# Fitting a helical minibinder to a HicA family toxin

How can a helix cover exposed hydrophobic side chains while also satisfying the charged groups beside them? That is the problem at this site on a type II toxin-antitoxin system HicA family toxin from Pleosporales. An isoleucine-bearing strand lies near a helix carrying tryptophan, arginine and lysine, with a proline-rich loop alongside.

Target sequence: MKVNKRSYGTLRAMFPNTPEERRKEVDWDVFVAALGEAGFAARSGGGSMVSFKERAGTGTIIFHKPHPTPKIDPIMLQSMGKRMNKWFRWHRGVFAVVEKGDLD

Starting binder, 82 residues: MTAKEKLLKKYRDLYAYYQSSYEKHKRELEKLQAFAKANAGSDLSKEAKQMAEIGIEALIDYTAHDKLQMKRTAAKIRRVEQ

The two are predicted to dock like this:
């Protein structure tokens, strides 16, 4: 799936290969935007639980928005990656960066 | 108040926040796990069973996150108190 450069870095950090990726902290809003580009629309229920629904399918997954600071620590991000692998077969290799010609 | 005292208050308040958050999410997890167990042999739809599993996984992740942040915050307090 093709995503912009920031989302690419965010989504690949869910499946880290380097020390930098393994310690990456991600702002919640950056993560939500990255999942949105990857086809999962956020739907808030009014609490800290946020549902992410597939646009092109019927799948749903739930992640908690961190408090008091809305930052996803690396351990949480990697756990989110394992859950996306379990339910949607995501892995590090499914992402590609959108090229300028792709957006024409 | 001194800079050290301000920093300790900040970390102690944060620890109390994560502890309260942990206890809340642990209770929610236990309730959802009890619900899933009570309905394991029931005629719940496949979708309902999947949503329960997805919710349980989310609460497991969040309780683990709260606990990790408690440990990290406690270490910060110890370091400042040195």
């Amino acid at each position: 799936m093709k995503v912009n450069k920031r989302s690419y870095g965010t989504l690949r950090a869910m499946f880290p290969n380097t020390p930098e990726e393994r310690r990456k902290e991600v702002d919640w809003d950056v993560f939500v935007a990255a999942l949105g580009e990857a086809g999962f629309a956020a739907r808030s229920g009014g609490g800290s639980m946020v549902s992410f629904k597939e646009r092109a399918g019927t799948g749903t997954i739930i992640f908690h928005k961190p408090h008091p600071t809305p930052k996803i620590d690396p351990i949480m991000l990697q756990s989110m990656g394992k859950r996306m692998n379990k339910w949607f077969r995501w892995h590090r290799g499914v992402f590609a960066v959108v090229e300028k010609g792709d957006l024409d | 108040m001194t800079a050290k005292e301000k920093l300790l208050k900040k970390y102690r308040d944060l620890y109390a926040y994560y502890q309260s958050s942990y206890e809340k999410h642990k209770r929610e997890l236990e309730k959802l796990q009890a619900f899933a167990k009570a309905n394991a042999g029931s005629d719940l739809s496949k979708e309902a069973k999947q949503m329960a599993e997805i919710g349980i996984e989310a609460l497991i992740d969040y309780t683990a996150h709260d606990k990790l942040q408690m440990k990290r915050t406690a270490a910060k307090i110890r370091r400042v108190e040195q």

All structures here are computed, so every effect on binding is a prediction and not a measurement. Each round edits the best design so far, and edited positions always belong to the binder.

## The proline loop and the target helix

What does Y to V at position 17 do? Predicted affinity increases, and the edit is carried forward. In the binder's first helix, Y17 rests against target H67 and P68, whereas valine touches only P68. Elsewhere, binder R72 gains a salt bridge to target E25. A smaller side chain may let the binder settle differently against the loop.

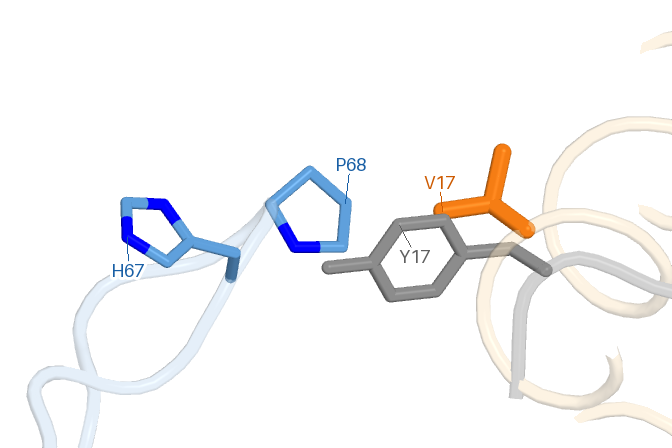
Y to V at position 17 beside target H67 and P68, with the old side chain gray, the new one orange and target residues blue. The close-ups each come from a single predicted structure, whose polar contacts are dashed; the text counts only contacts that most of the models share.

What follows from L to W at position 14, L to M at position 59 and D to Q at position 61? Predicted affinity decreases sharply, and the model finds no reliable placement for the binder. Beforehand, binder L14 meets target P68, binder L59 meets target M49, and binder D61 hydrogen-bonds to target S79 and pairs with R83. Lost charge or tryptophan's bulk could be responsible, but the round cannot separate them.

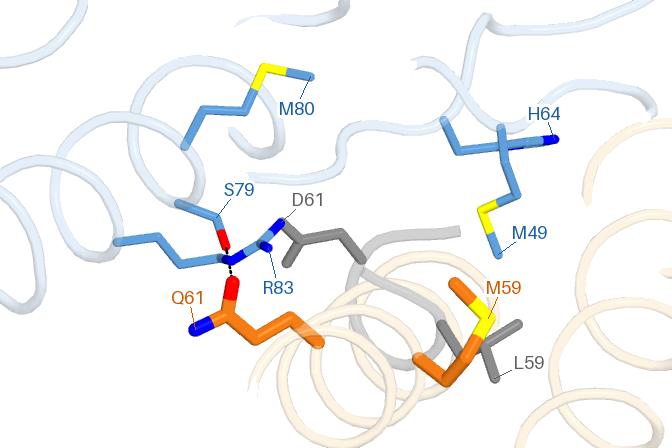
D to Q at position 61 and L to M at position 59, with target M49, S79 and R83.

How does the design fare with M to Y at position 51, E to Q at position 57 and Y to F at position 62? It is predicted to bind far worse, and its position on the target becomes uncertain. Binder M51 only grazes target I62, but binder E57 forms salt bridges with target R83 and K86, and binder Y62 hydrogen-bonds to target S48. Glutamine lacks the charge and phenylalanine the hydroxyl, so similar shape may not be enough.

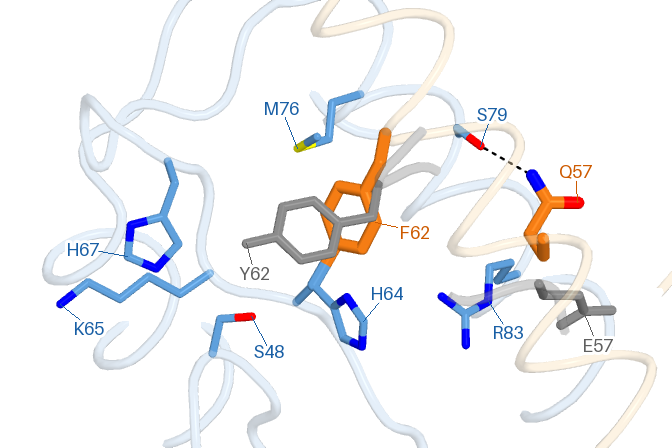
Y to F at position 62 and E to Q at position 57, with target S48, H64 and R83.

## Around the target strand

Does Q to E at position 19 matter? Predicted affinity is about the same, and the edit is set aside. Neither side chain makes lasting contact with the target from this first-helix position, which probably explains why the added charge counts for little.

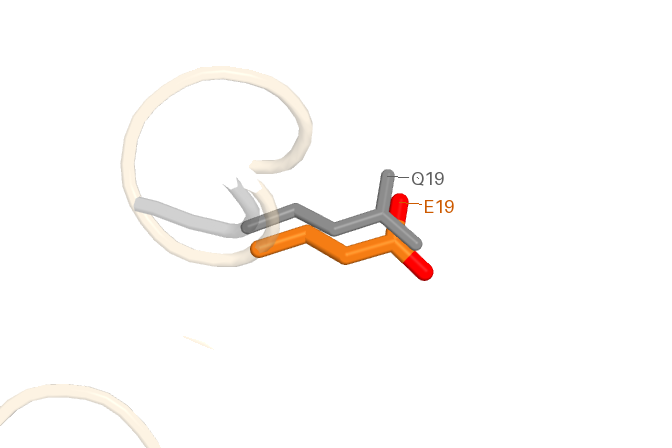
Q to E at position 19, with no target residue close enough to draw.

What about E to R at position 53, I to V at position 54 and Y to R at position 62? Predicted affinity decreases. Binder R53 still lies against target W87, but the salt bridge to target K86 is gone, as is the one between binder R72 and target E25. Valine keeps isoleucine's hydrophobic partners, while binder R62 leaves target S48 and M49 to hydrogen-bond with H64 and the neighboring backbone. Extra positive charge may suit this basic surface poorly, though no edit is isolated.

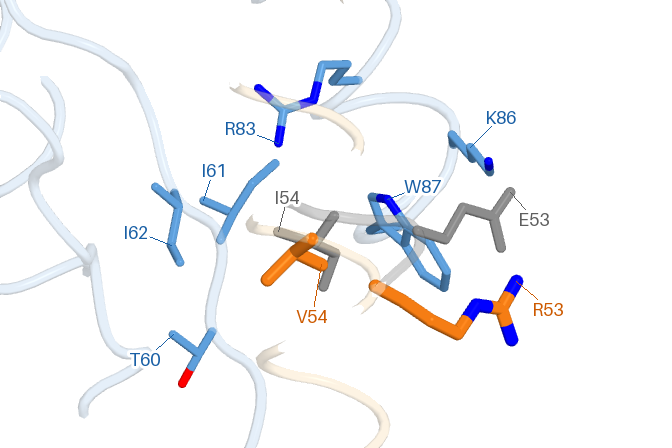
I to V at position 54 and E to R at position 53, with target I61, I62, K86 and W87.

What comes of Q to M at position 50, M to V at position 51 and Y to Q at position 62? The design is predicted to bind much worse, with no dependable bound structure. Originally, binder Q50 leans on target W87, binder M51 brushes target I62, and binder Y62 covers target S48, M49 and H64. Losing that ring's broad surface is one plausible cause.

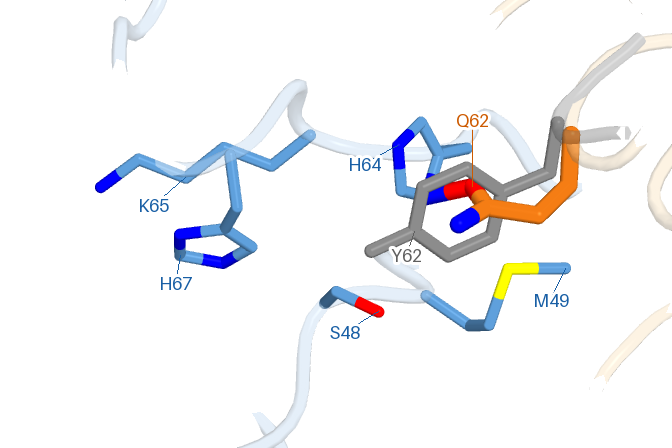
Y to Q at position 62, with target S48, M49 and H64.

What happens with Q to E at position 19, K to L at position 26 and D to L at position 66? Predicted affinity increases greatly, and all three edits are carried forward. Binder positions 19 and 26 have no steady target partner before or after, L66 just reaches target H67, and binder H25 gains a hydrogen bond to target S48. These contacts hardly explain so large a change. The leucines might stabilize the binder's own helices, since the glutamate alone makes little difference.

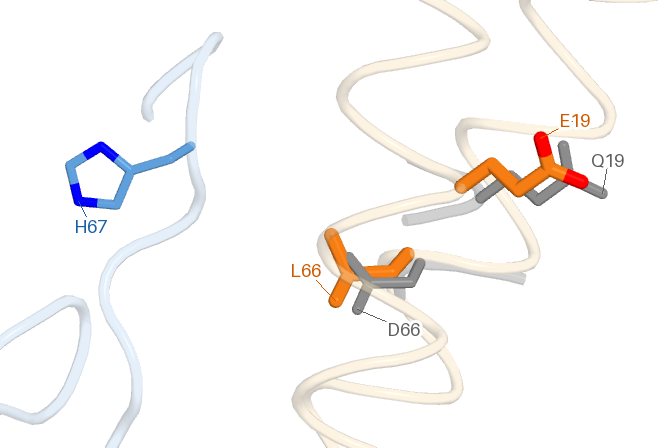
D to L at position 66 and Q to E at position 19, with target H67.

How does A to G at position 58 turn out? Predicted affinity holds roughly level, and alanine stays. Its methyl group sits on target I62, while glycine only skims I62, H64 and R83. That small packing contact appears dispensable.

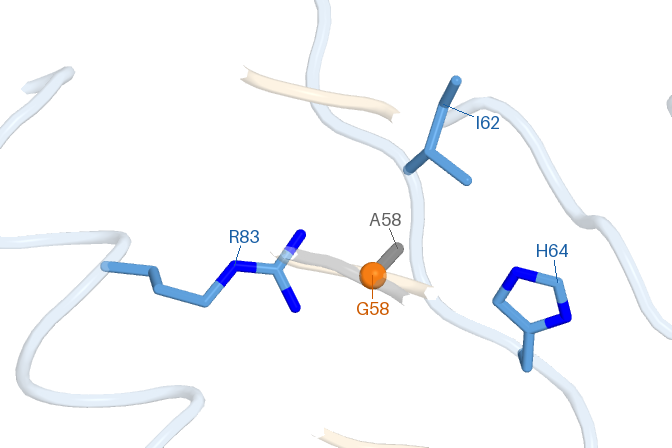
A to G at position 58, with target I62, H64 and R83.

## Along the binder's second helix

What is the effect of M to H at position 51, Y to T at position 62 and H to W at position 65? Predicted affinity decreases steeply, leaving no trustworthy bound arrangement. In the best design so far, binder M51 touches target T60, and binder Y62 fits against target S48, H64 and P66. Binder H65 contacts target P66 and M76 and hydrogen-bonds to D73. Threonine may leave a gap and tryptophan may crowd its site, but their shares are unknown.

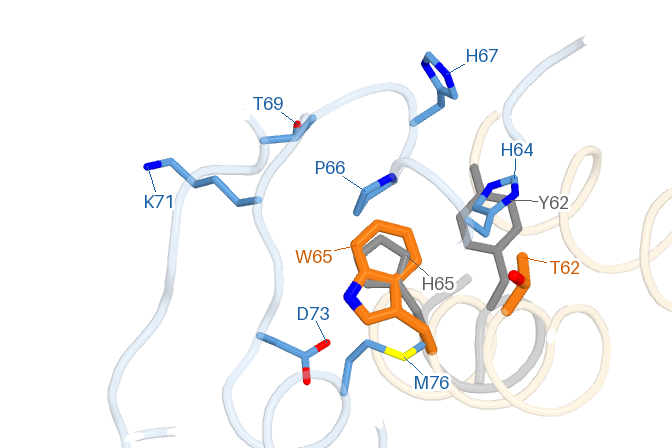
H to W at position 65 and Y to T at position 62, with target H64, P66, D73 and M76.

Does R to K at position 72 make a difference? The design is predicted to bind about as well, and arginine is retained. Lysine keeps the charge but loses the salt bridge to target E25, suggesting that this pairing adds little here.

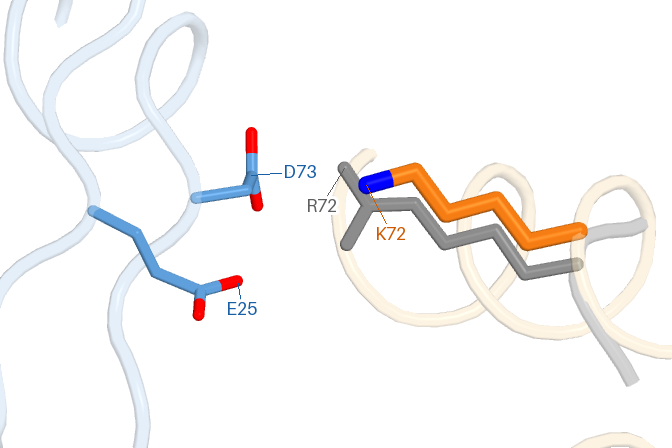
R to K at position 72, with target E25 and D73.

And L to M at position 59 by itself? Predicted affinity scarcely moves, so leucine remains. Both side chains lie against target H64, although binder H25 loses its hydrogen bond to target S48. This tolerance hints that the large loss in the second round comes from the edits at binder positions 14 or 61, though the background differs.

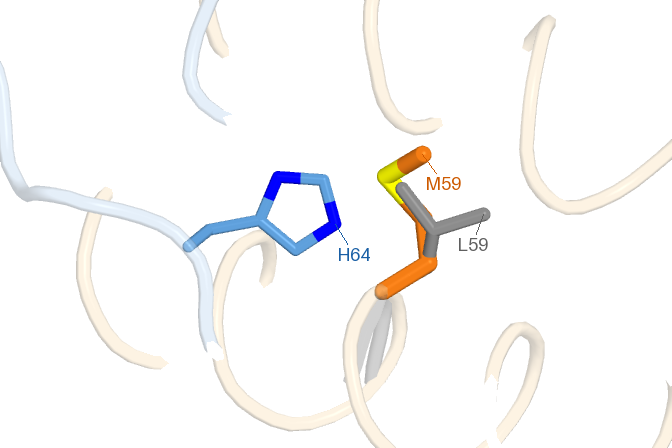
L to M at position 59, with target H64.

Where do E to Q at position 53, A to S at position 58 and L to Y at position 59 lead? There is little change in predicted affinity, and none is kept. Serine adds hydrogen bonds to target I62 and H64, and the new tyrosine reaches target M49. Meanwhile, glutamine gives up the salt bridge to target K86, and binder H25 and Y62 lose contacts with target S48. Gains and losses may cancel, or each may be small.

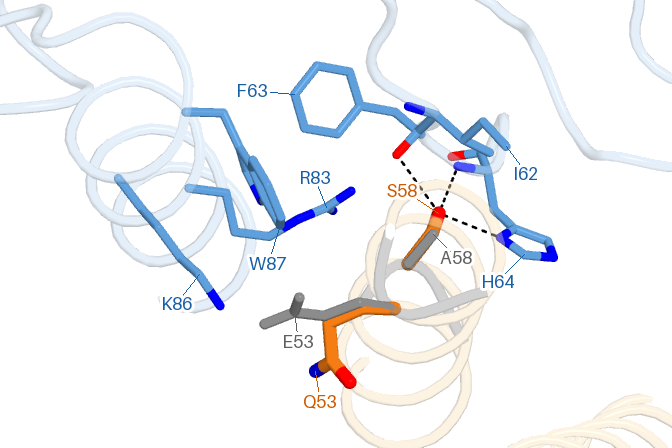
A to S at position 58 and E to Q at position 53, with target I62, H64, K86 and W87.

## The flanking loops and the tryptophan patch

What does H to R at position 25 bring? Predicted affinity is essentially unchanged, and histidine stays. Its hydrogen bond to target S48 gives way to a glancing contact, so that bond is unlikely to explain the large gain that accompanies its appearance.

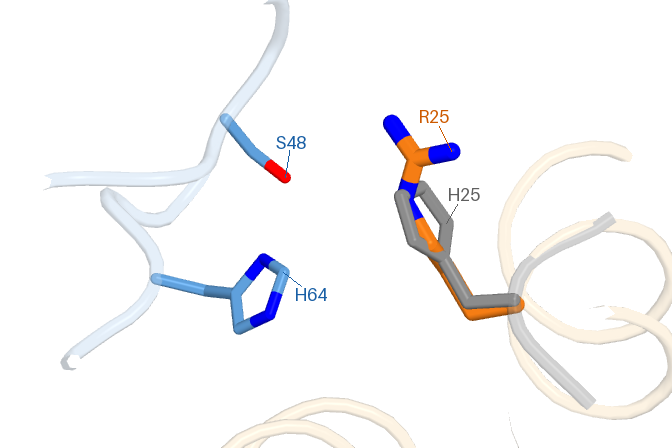
H to R at position 25, with target S48 and H64.

How about Y to R at position 18? The design is predicted to bind similarly, and the edit is not adopted. Arginine rests on target P68 as tyrosine does, perhaps through the nonpolar part of its long side chain. Binder R72 loses its bridge to target E25 without evident cost.

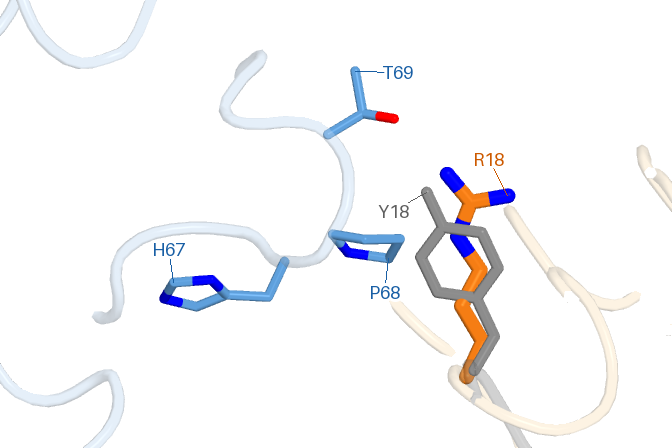
Y to R at position 18, with target H67, P68 and T69.

What results from E to D at position 53, I to T at position 54 and E to N at position 57? There is a large decrease in predicted affinity. The shorter aspartate scarcely reaches target K86 and W87. Asparagine still touches target R83 but loses glutamate's salt bridges and its hydrogen bond to W87. Threonine gains hydrogen bonds while letting go of target I61 and W87, and contacts shift elsewhere too. The new polar bonds apparently cannot replace the lost reach, charge and hydrophobic cover.

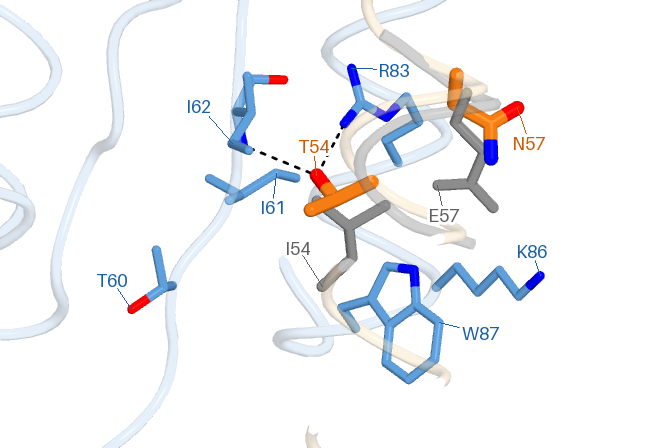
I to T at position 54 and E to N at position 57, with target I61, I62, R83, K86 and W87.

What do Y to E at position 18, H to M at position 25 and L to E at position 68 do together? The design is predicted to bind worse. Binder E18 barely meets target P68, binder M25 loses the hydrogen bond to target S48, and binder E68 drops leucine's contact with target D73. Since the S48 bond seems expendable, the glutamates are likelier causes: one covers proline poorly, and the other may be repelled by aspartate.

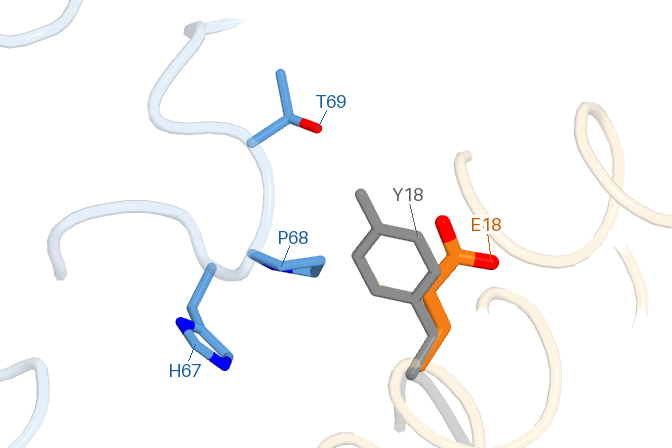
Y to E at position 18, with target H67, P68 and T69.

## The whole interface

The best design overall carries Y to V at position 17, Q to E at position 19, K to L at position 26 and D to L at position 66. It is predicted to bind far better than the start, with a confidently modeled interface.

Final sequence: MTAKEKLLKKYRDLYAVYESSYEKHLRELEKLQAFAKANAGSDLSKEAKQMAEIGIEALIDYTAHLKLQMKRTAAKIRRVEQ

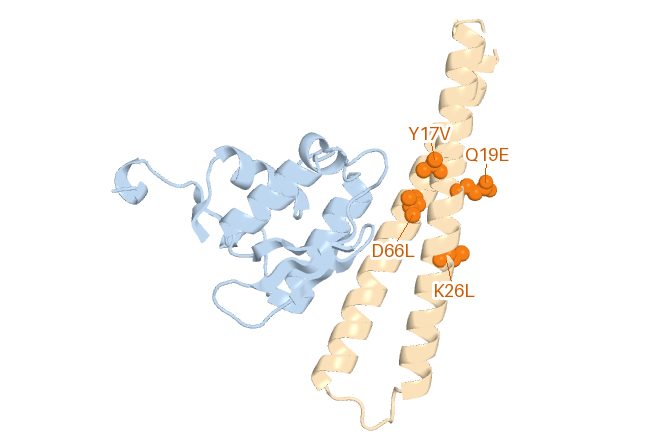
The whole final complex, with the target pale blue, the binder pale orange and side chains that differ from the start as orange spheres.

The predictions favor a second helix that presents hydrophobic I54 to target I61, I62 and W87, with acidic E57 and D61 facing the basic target helix around R83. They also favor keeping binder Y62 against target H64 and its loop, and binder H65 beside target D73. These preferences are inferred from grouped edits, so no single residue is shown to be essential.

Near target P68, the predictions favor a compact valine at binder position 17 and accept tyrosine or arginine at 18. Leucines at binder positions 26 and 66 belong to the most favorable combination despite little target contact, while 25, 58, 59 and 72 tolerate some variation. The changes to avoid, by these predictions, are combinations that shorten or neutralize the central acids, make position 54 polar, replace binder Y62, or put glutamates beside target P68 and D73.